Researcher: The target is archaeal ribonuclease P protein component 2: MIREKKRWLLLKFEGQELSDADARRCCNDAILSFLGESGASKANFKVARYSKGVALASCSLASLEPVIAALALKRFHEGKGIAIRLISISGSAKVLKNKIR

The starting minibinder is: MSKSFKKILKIIIKIKKLLAEIKKNKKIAIKEVLEFYQEIEDEYIKVVKENNEDERKEADNQLDKLYKKVKELFIHKYEKQ

Here is the predicted structure of the unmutated complex.
Amino acid sequence: MIREKKRWLLLKFEGQELSDADARRCCNDAILSFLGESGASKANFKVARYSKGVALASCSLASLEPVIAALALKRFHEGKGIAIRLISISGSAKVLKNKIR
Amino acid sequence: MSKSFKKILKIIIKIKKLLAEIKKNKKIAIKEVLEFYQEIEDEYIKVVKENNEDERKEADNQLDKLYKKVKELFIHKYEKQ
């Protein structure tokens, strides 16, 4: 069985301070709203770490562009303004982990 | 009309042109569209800070329409693959 290739995303949240749970919900809501249930399932989007407004997340390589779009177009979380900024992308989590400490 | 609101409208026009080009020749990556969208977000924050309710409401309306257009284009692009 061939494992699905994935990409790691370093994300910065701006506009409001979010808890770990809220940041995960915000991203998941963005993905579901933009891609729908089927698209969200294919994206396999996960937040691996979150600290101080910065998230390390992953998704399937095939879904990278729609995931980036879904996150970039997210404007609100629970009625308050939010922006999710893509800081960098890597095939390796190690490259990005040092920026989330 | 405020400077920030004028910038938002100009960027929306640029995005609409890019969406049309993506539809036609498919050479332009959607990434350029999303980068312009980030510029809109930067200017939108300024519109909110300037407390111009009419311009904020109109920006929201235009951005909701833009969201639907980008979503529809994305569905078409990735369903054909």
């Amino acid at each position: 069985m061939i494992r699905e290739k994935k990409r790691w995303l370093l994300l910065k949240f701006e506009g409001q301070e979010l808890s770990d749970a809220d940041a995960r919900r915000c991203c998941n809501d963005a993905i579901l709203s933009f891609l729908g249930e089927s698209g969200a399932s294919k994206a396999n989007f996960k937040v691996a770490r979150y600290s101080k407004g910065v998230a390390l997340a992953s998704c399937s390589l095939a879904s990278l562009e729609p995931v980036i779009a879904a996150l970039a177009l997210k404007r609100f979380h629970e009625g308050k303004g939010i922006a999710i900024r893509l800081i960098s992308i890597s095939g390796s989590a190690k490259v990005l982990k040092n920026k989330i400490r | 009309m405020s400077k920030s609101f004028k910038k938002i409208l100009k960027i929306i026009i640029k995005i609409k042109k890019l969406l049309a080009e993506i539809k036609k020749n498919k050479k332009i990556a959607i990434k350029e569209v999303l980068e312009f969208y980030q510029e809109i977000e930067d200017e939108y924050i300024k519109v909110v800070k300037e407390n111009n309710e009419d311009e904020r409401k109109e920006a929201d309306n235009q951005l909701d329409k833009l969201y639907k257009k980008v979503k529809e284009l994305f569905i078409h692009k990735y369903e054909k693959q």

Modeller: All structures and binding outcomes here are computed predictions, not measurements.

Researcher: What does mutating the binder with Gln38→Met + Asp64→Gln + Val70→Thr do?

Modeller: The predicted effect is strongly negative, and no reliable pose emerges. Binder Asp64 originally forms a salt bridge with target Arg75, and Val70 rests against target Phe34 and Leu73. Removing that charge and making a greasy contact polar may both hurt.

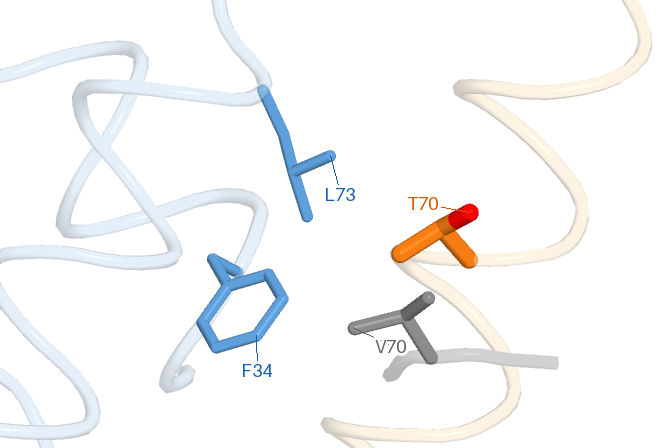
Val70→Thr beside target Phe34 and Leu73, with the old side chain gray, the new orange and target residues blue. Throughout, dashed lines are the polar contacts of just the one model drawn; the discussion ignores those that don't recur across predictions.

Researcher: And Glu41→Asp + Phe74→Tyr + Tyr78→Asn?

Modeller: The prediction is negative. Binder Tyr74 keeps the old ring's contacts, but Asn78 loses a hydrogen bond to target Glu65 and only grazes target Pro66, plausibly because it is too short.

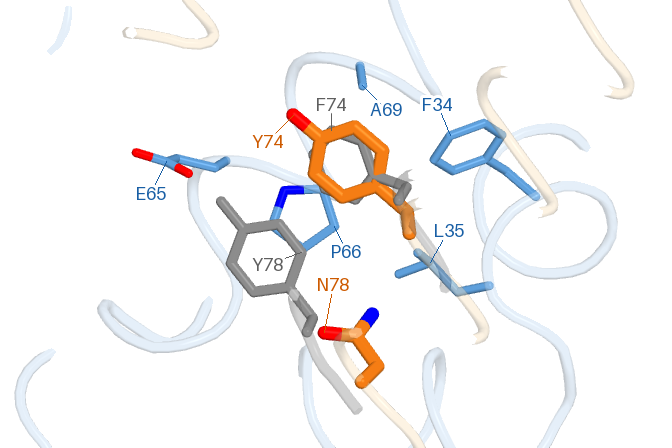
Phe74→Tyr + Tyr78→Asn near target Phe34, Glu65 and Pro66.

Researcher: What about Glu41→Gln alone?

Modeller: Its predicted effect is positive, making this the parent sequence. The glutamate hardly meets the target, whereas glutamine hydrogen-bonds to the backbone of target Arg75 and Ile82. An amide can donate hydrogen bonds where a carboxylate cannot, which probably explains the gain.

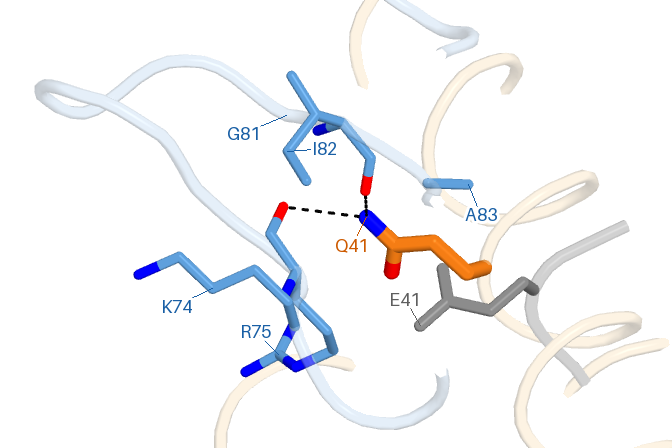
Glu41→Gln near target Arg75, Ile82 and Ala83.

Researcher: How does Tyr37→Asp + Gln38→Phe + Ile45→Asp fare?

Modeller: It comes out strongly negative, with no dependable pose. The binder gives up groups that hydrogen-bond to target Arg75, Ala72, Ile84 and Arg85, and puts a charge where its Ile45 meets target Gly15 and Ile82.

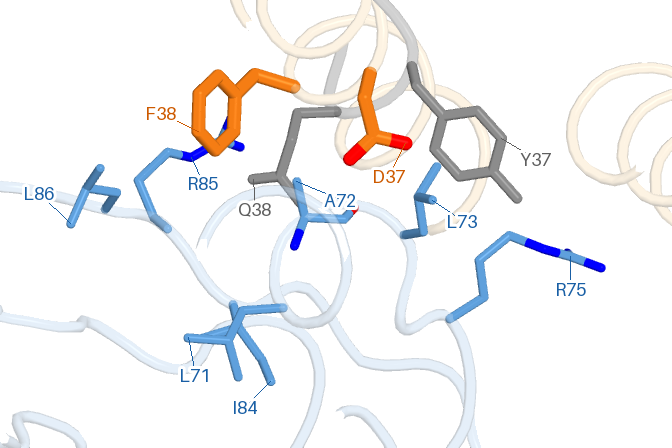
Gln38→Phe + Tyr37→Asp laid onto the parent's pose, near target Ala72, Arg75 and Arg85.

Researcher: Next is Tyr37→Leu + Leu63→Glu + Tyr78→Asn.

Modeller: That has a negative predicted effect. Binder Glu63 gains a salt bridge to target Arg75, but Leu37 loses contact with that arginine, and Asn78 makes no lasting contact. The losses seem to outweigh the gain.

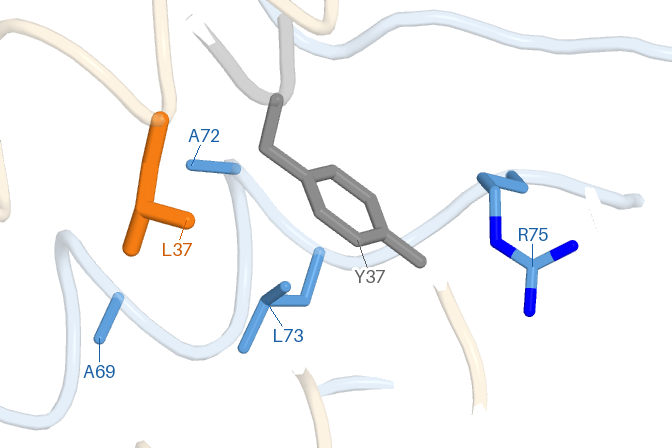
Tyr37→Leu near target Ala69, Leu73 and Arg75.

Researcher: And Leu34→Met + Gln41→Phe + Lys71→Thr?

Modeller: The effect is large and negative, and the binder cannot be placed confidently. Phenylalanine cannot reproduce binder Gln41's hydrogen bonds, and threonine may not reach target Ser33's backbone as lysine does.

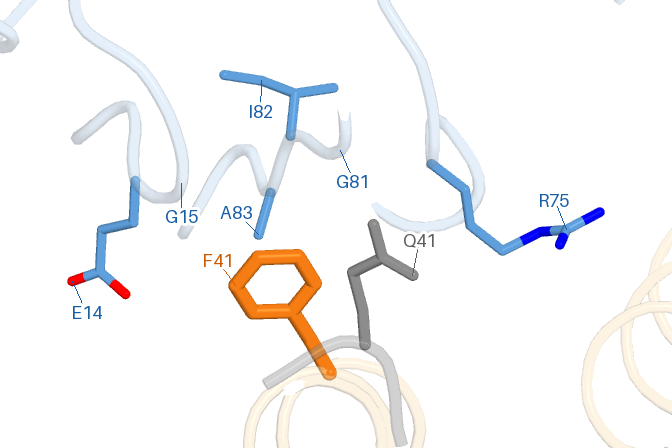
Gln41→Phe near target Arg75, Ile82 and Ala83.

Researcher: What comes of Leu34→Phe + Val70→Ile + Tyr78→Lys?

Modeller: A negative predicted effect. Binder positions 34 and 70 keep most of their packing, but Lys78 loses the tyrosine's contacts with target Glu65 and Pro66. Despite their opposite charges, the lysine and glutamate form no steady pair.

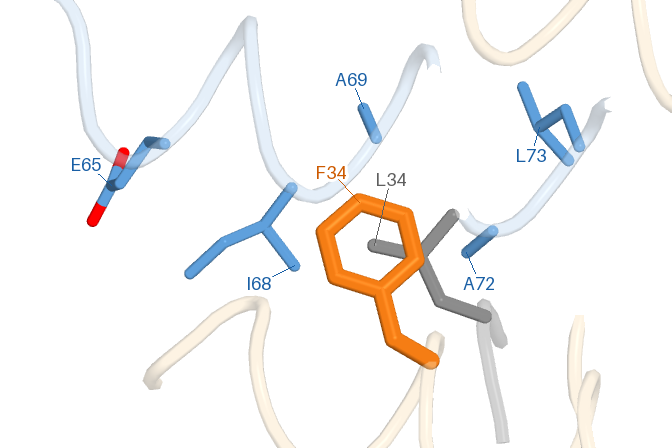
Leu34→Phe near target Ile68, Ala69 and Ala72.

Researcher: What about Phe36→Tyr + Ile45→Leu + Val48→Glu?

Modeller: The prediction is positive, and all three join the parent sequence. Binder Glu48 adds a hydrogen bond to target Gly81's backbone, Leu45 trades target Ile82 for Gly81, and position 36 stays off the interface. Engaging that target loop may help, though no mutation is isolated.

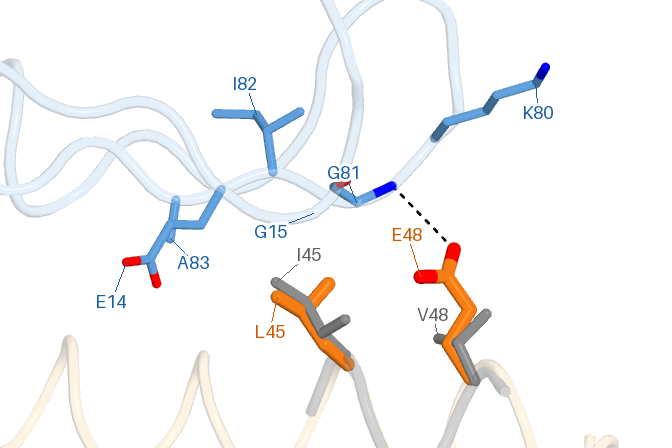
Ile45→Leu + Val48→Glu near target Gly15, Gly81 and Ile82.

Researcher: Then Gln38→Met + Tyr44→Phe + Leu63→Pro?

Modeller: This round is strongly negative. Binder Met38 loses hydrogen bonds to target Ala72 and Ile84, while Phe44 and Pro63 still touch target Phe76 and Arg75, respectively. Proline may also destabilize the binder's third helix.

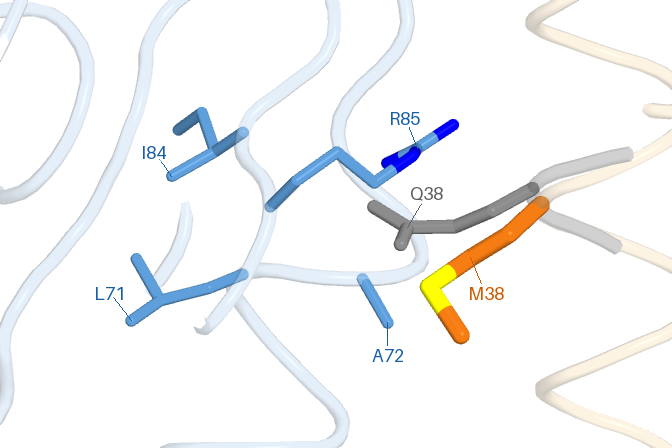
Gln38→Met near target Ala72, Ile84 and Arg85.

Researcher: How about Ile30→Leu + Gln38→Asp + Asp60→Asn?

Modeller: The predicted effect is negative. Binder Asp38 loses glutamine's hydrogen bonds, and Asn60 replaces the salt bridge to target Arg75 with a hydrogen bond. Binder position 30 has no steady contact either way.

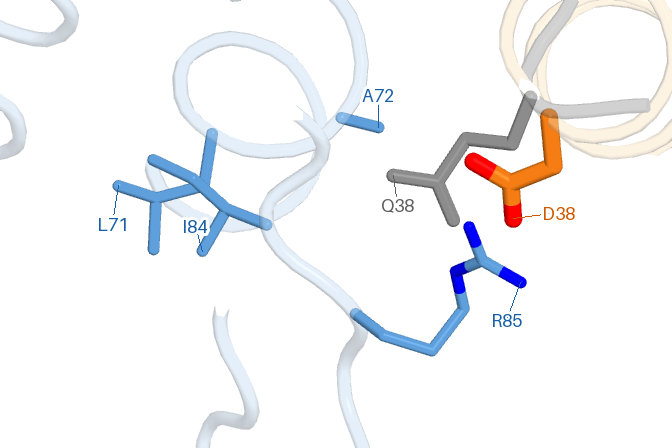
Gln38→Asp near target Ala72, Ile84 and Arg85.

Researcher: And Tyr37→Phe + Gln38→Trp + Lys71→Tyr?

Modeller: Together they are negative. All three new rings find packing, but hydrogen bonds to target Arg75, Ala72, Arg85 and Ser33 disappear. Extra bulk apparently does not compensate.

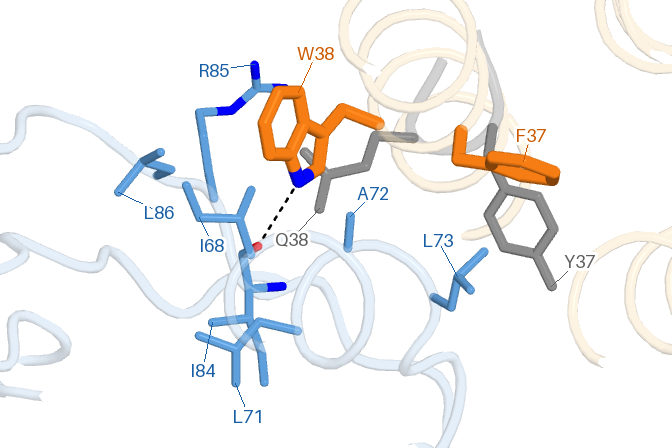
Gln38→Trp + Tyr37→Phe near target Ile68, Ala72 and Leu73.

Researcher: What does Leu34→Val do by itself?

Modeller: Its predicted effect is negative. The shorter side chain keeps target Ala69 and Ala72 but loses Ile68 and Leu73, suggesting that leucine's reach matters in this parent sequence.

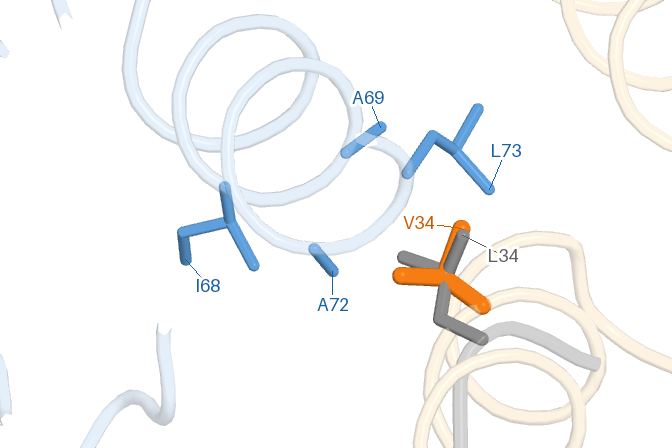
Leu34→Val near target Ile68, Ala69, Ala72 and Leu73.

Researcher: And Asp60→Glu?

Modeller: The prediction is negative here too. Although the charge is unchanged, binder Glu60 lies against target Phe76 instead of pairing with target Arg75. The extra methylene probably misplaces the carboxylate.

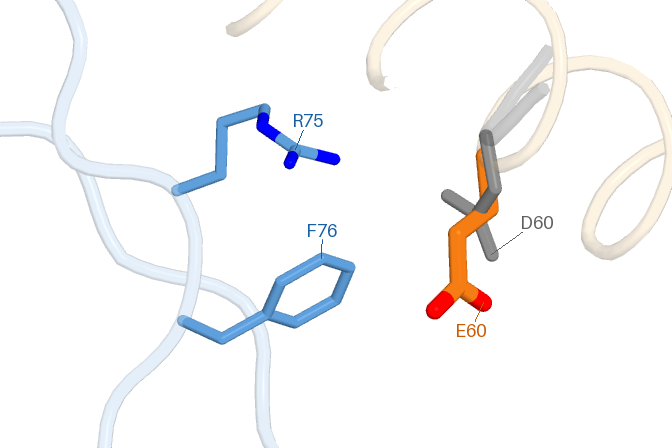
Asp60→Glu near target Arg75 and Phe76.

Researcher: What about Tyr37→Leu + Gln38→Asp + Asp60→Asn?

Modeller: The predicted effect is positive, giving a new parent sequence. Binder Leu37 and Asp38 only brush the target, Leu34 loses packing, and Asn60 hydrogen-bonds to target Arg75. Meanwhile, binder Gln41 gains a hydrogen bond to that arginine, and Leu45 picks up target Glu14 and Ile82. Each mutation also appears in an earlier losing round, so context seems to matter; the contacts do not fully explain this.

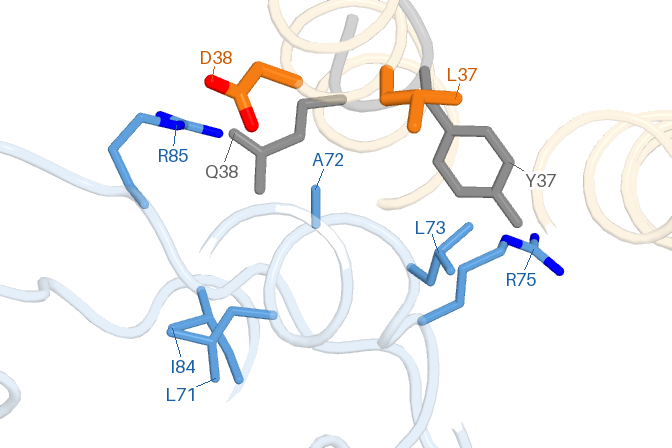
Gln38→Asp + Tyr37→Leu near target Ala72, Leu73 and Arg85.

Researcher: Next is Leu34→Phe + Asp42→Ser + Tyr44→Phe.

Modeller: That comes out negative. Binder Phe34 adds packing and Phe44 keeps target Phe76, but Ser42 exchanges the salt bridge with target Arg85 for hydrogen bonds. Binder Glu48 also releases target Gly81, and either loss could contribute.

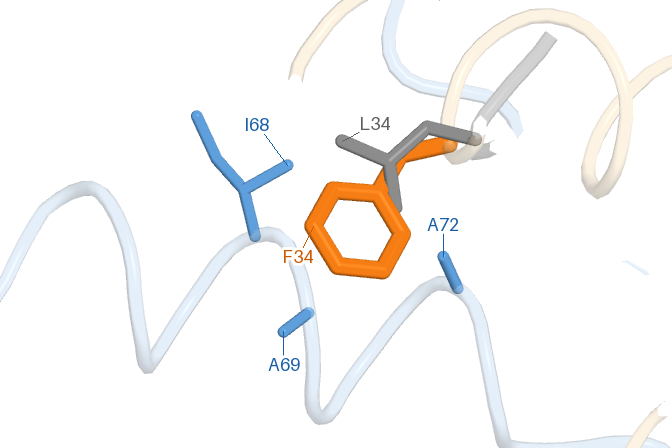
Leu34→Phe beside target Ile68, Ala69 and Ala72.

Researcher: And Leu34→Phe + Gln41→Asn + Phe74→Asn?

Modeller: The prediction is strongly negative, leaving no trustworthy pose. Binder Asn41 may be too short for glutamine's hydrogen bonds, and Asn74 removes a ring that covers target Phe34, Ala69 and Leu73.

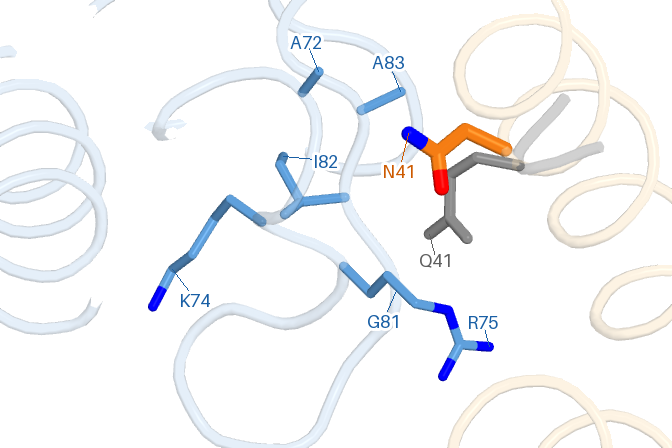
Gln41→Asn laid onto the parent's pose, near target Arg75 and Ile82.

Researcher: How does Leu37→Phe + Asn60→Asp + Tyr78→Lys fare?

Modeller: It has a large negative effect. Binder Phe37 meets target Leu73 and Asp60 regains its salt bridge, but Lys78 abandons target Phe34, Glu65, Pro66 and Ala69. Losing that aromatic cover is a plausible cause.

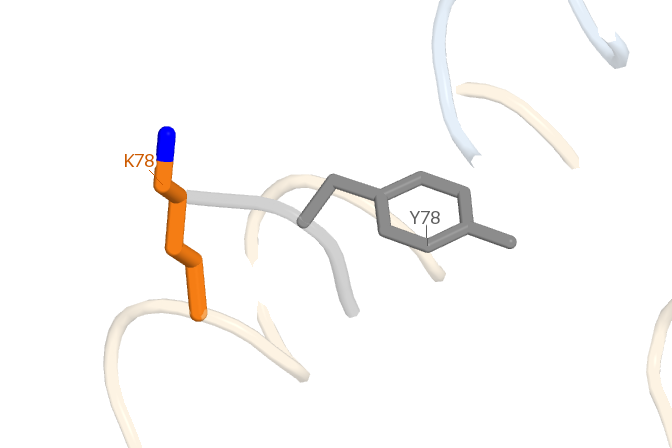
Tyr78→Lys with the old binder laid onto the new pose and no target residue close enough to draw.

Researcher: What about Gln41→Pro + Leu63→Phe + Ile75→Pro?

Modeller: The predicted effect is strongly negative, and the pose shifts. Binder Phe63 adds contact with target Leu73, but Pro41 loses glutamine's hydrogen bonds and Pro75 leaves target Phe34. Both prolines may distort their helices.

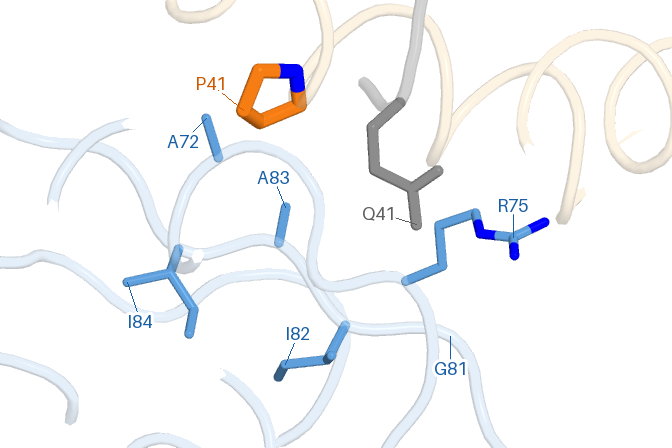
Gln41→Pro near target Arg75, Ile82 and Ala83.

Researcher: Which design is best overall?

Modeller: The one carrying Phe36→Tyr + Tyr37→Leu + Gln38→Asp + Glu41→Gln + Ile45→Leu + Val48→Glu + Asp60→Asn. It is predicted to be far better than the start, with a confidently modelled interface.

Its sequence is: MSKSFKKILKIIIKIKKLLAEIKKNKKIAIKEVLEYLDEIQDEYLKVEKENNEDERKEANNQLDKLYKKVKELFIHKYEKQ

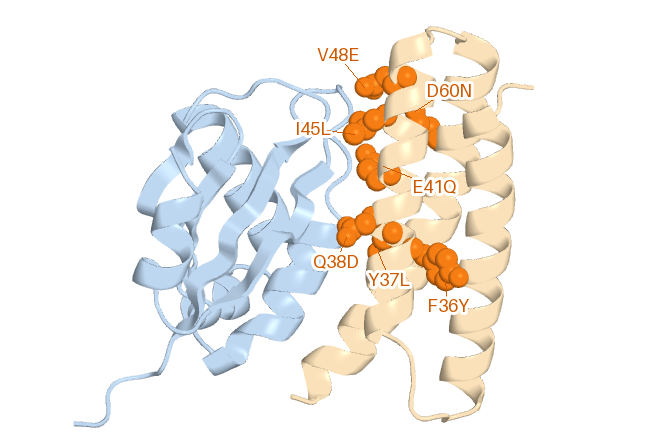
The final complex, with the target pale blue, the binder pale orange and side chains differing from the start as orange spheres.

Researcher: So what does this target want from a binder?

Modeller: On the binder's second helix, the predictions favor Gln41, the only isolated gain, whose amide bonds to the backbone of target Arg75 and Ile82. Nearby, they favor acidic Asp42 against target Arg85, aromatic Tyr44 on target Phe76, and nonpolar Leu45 with polar Glu48 at the target's Gly81 loop.

On the third helix, binder Asn60, Leu63, Asp64 and Tyr67 surround target Arg75 with a hydrogen bond, a charge and packing. Binder Lys71 bonds to target Ser33's backbone, while the binder's bulky Phe74, Ile75 and Tyr78 cover the hydrophobic patch around target Phe34.

The predictions disfavor Val34 and Glu60 in the binder, each tested alone. Helical prolines, replacing Gln41, and asparagine or lysine at position 78 also look unfavorable, though only combinations show this. Binder positions 37 and 38 can give up contacts in a better design, so judge them together with the surrounding sequence.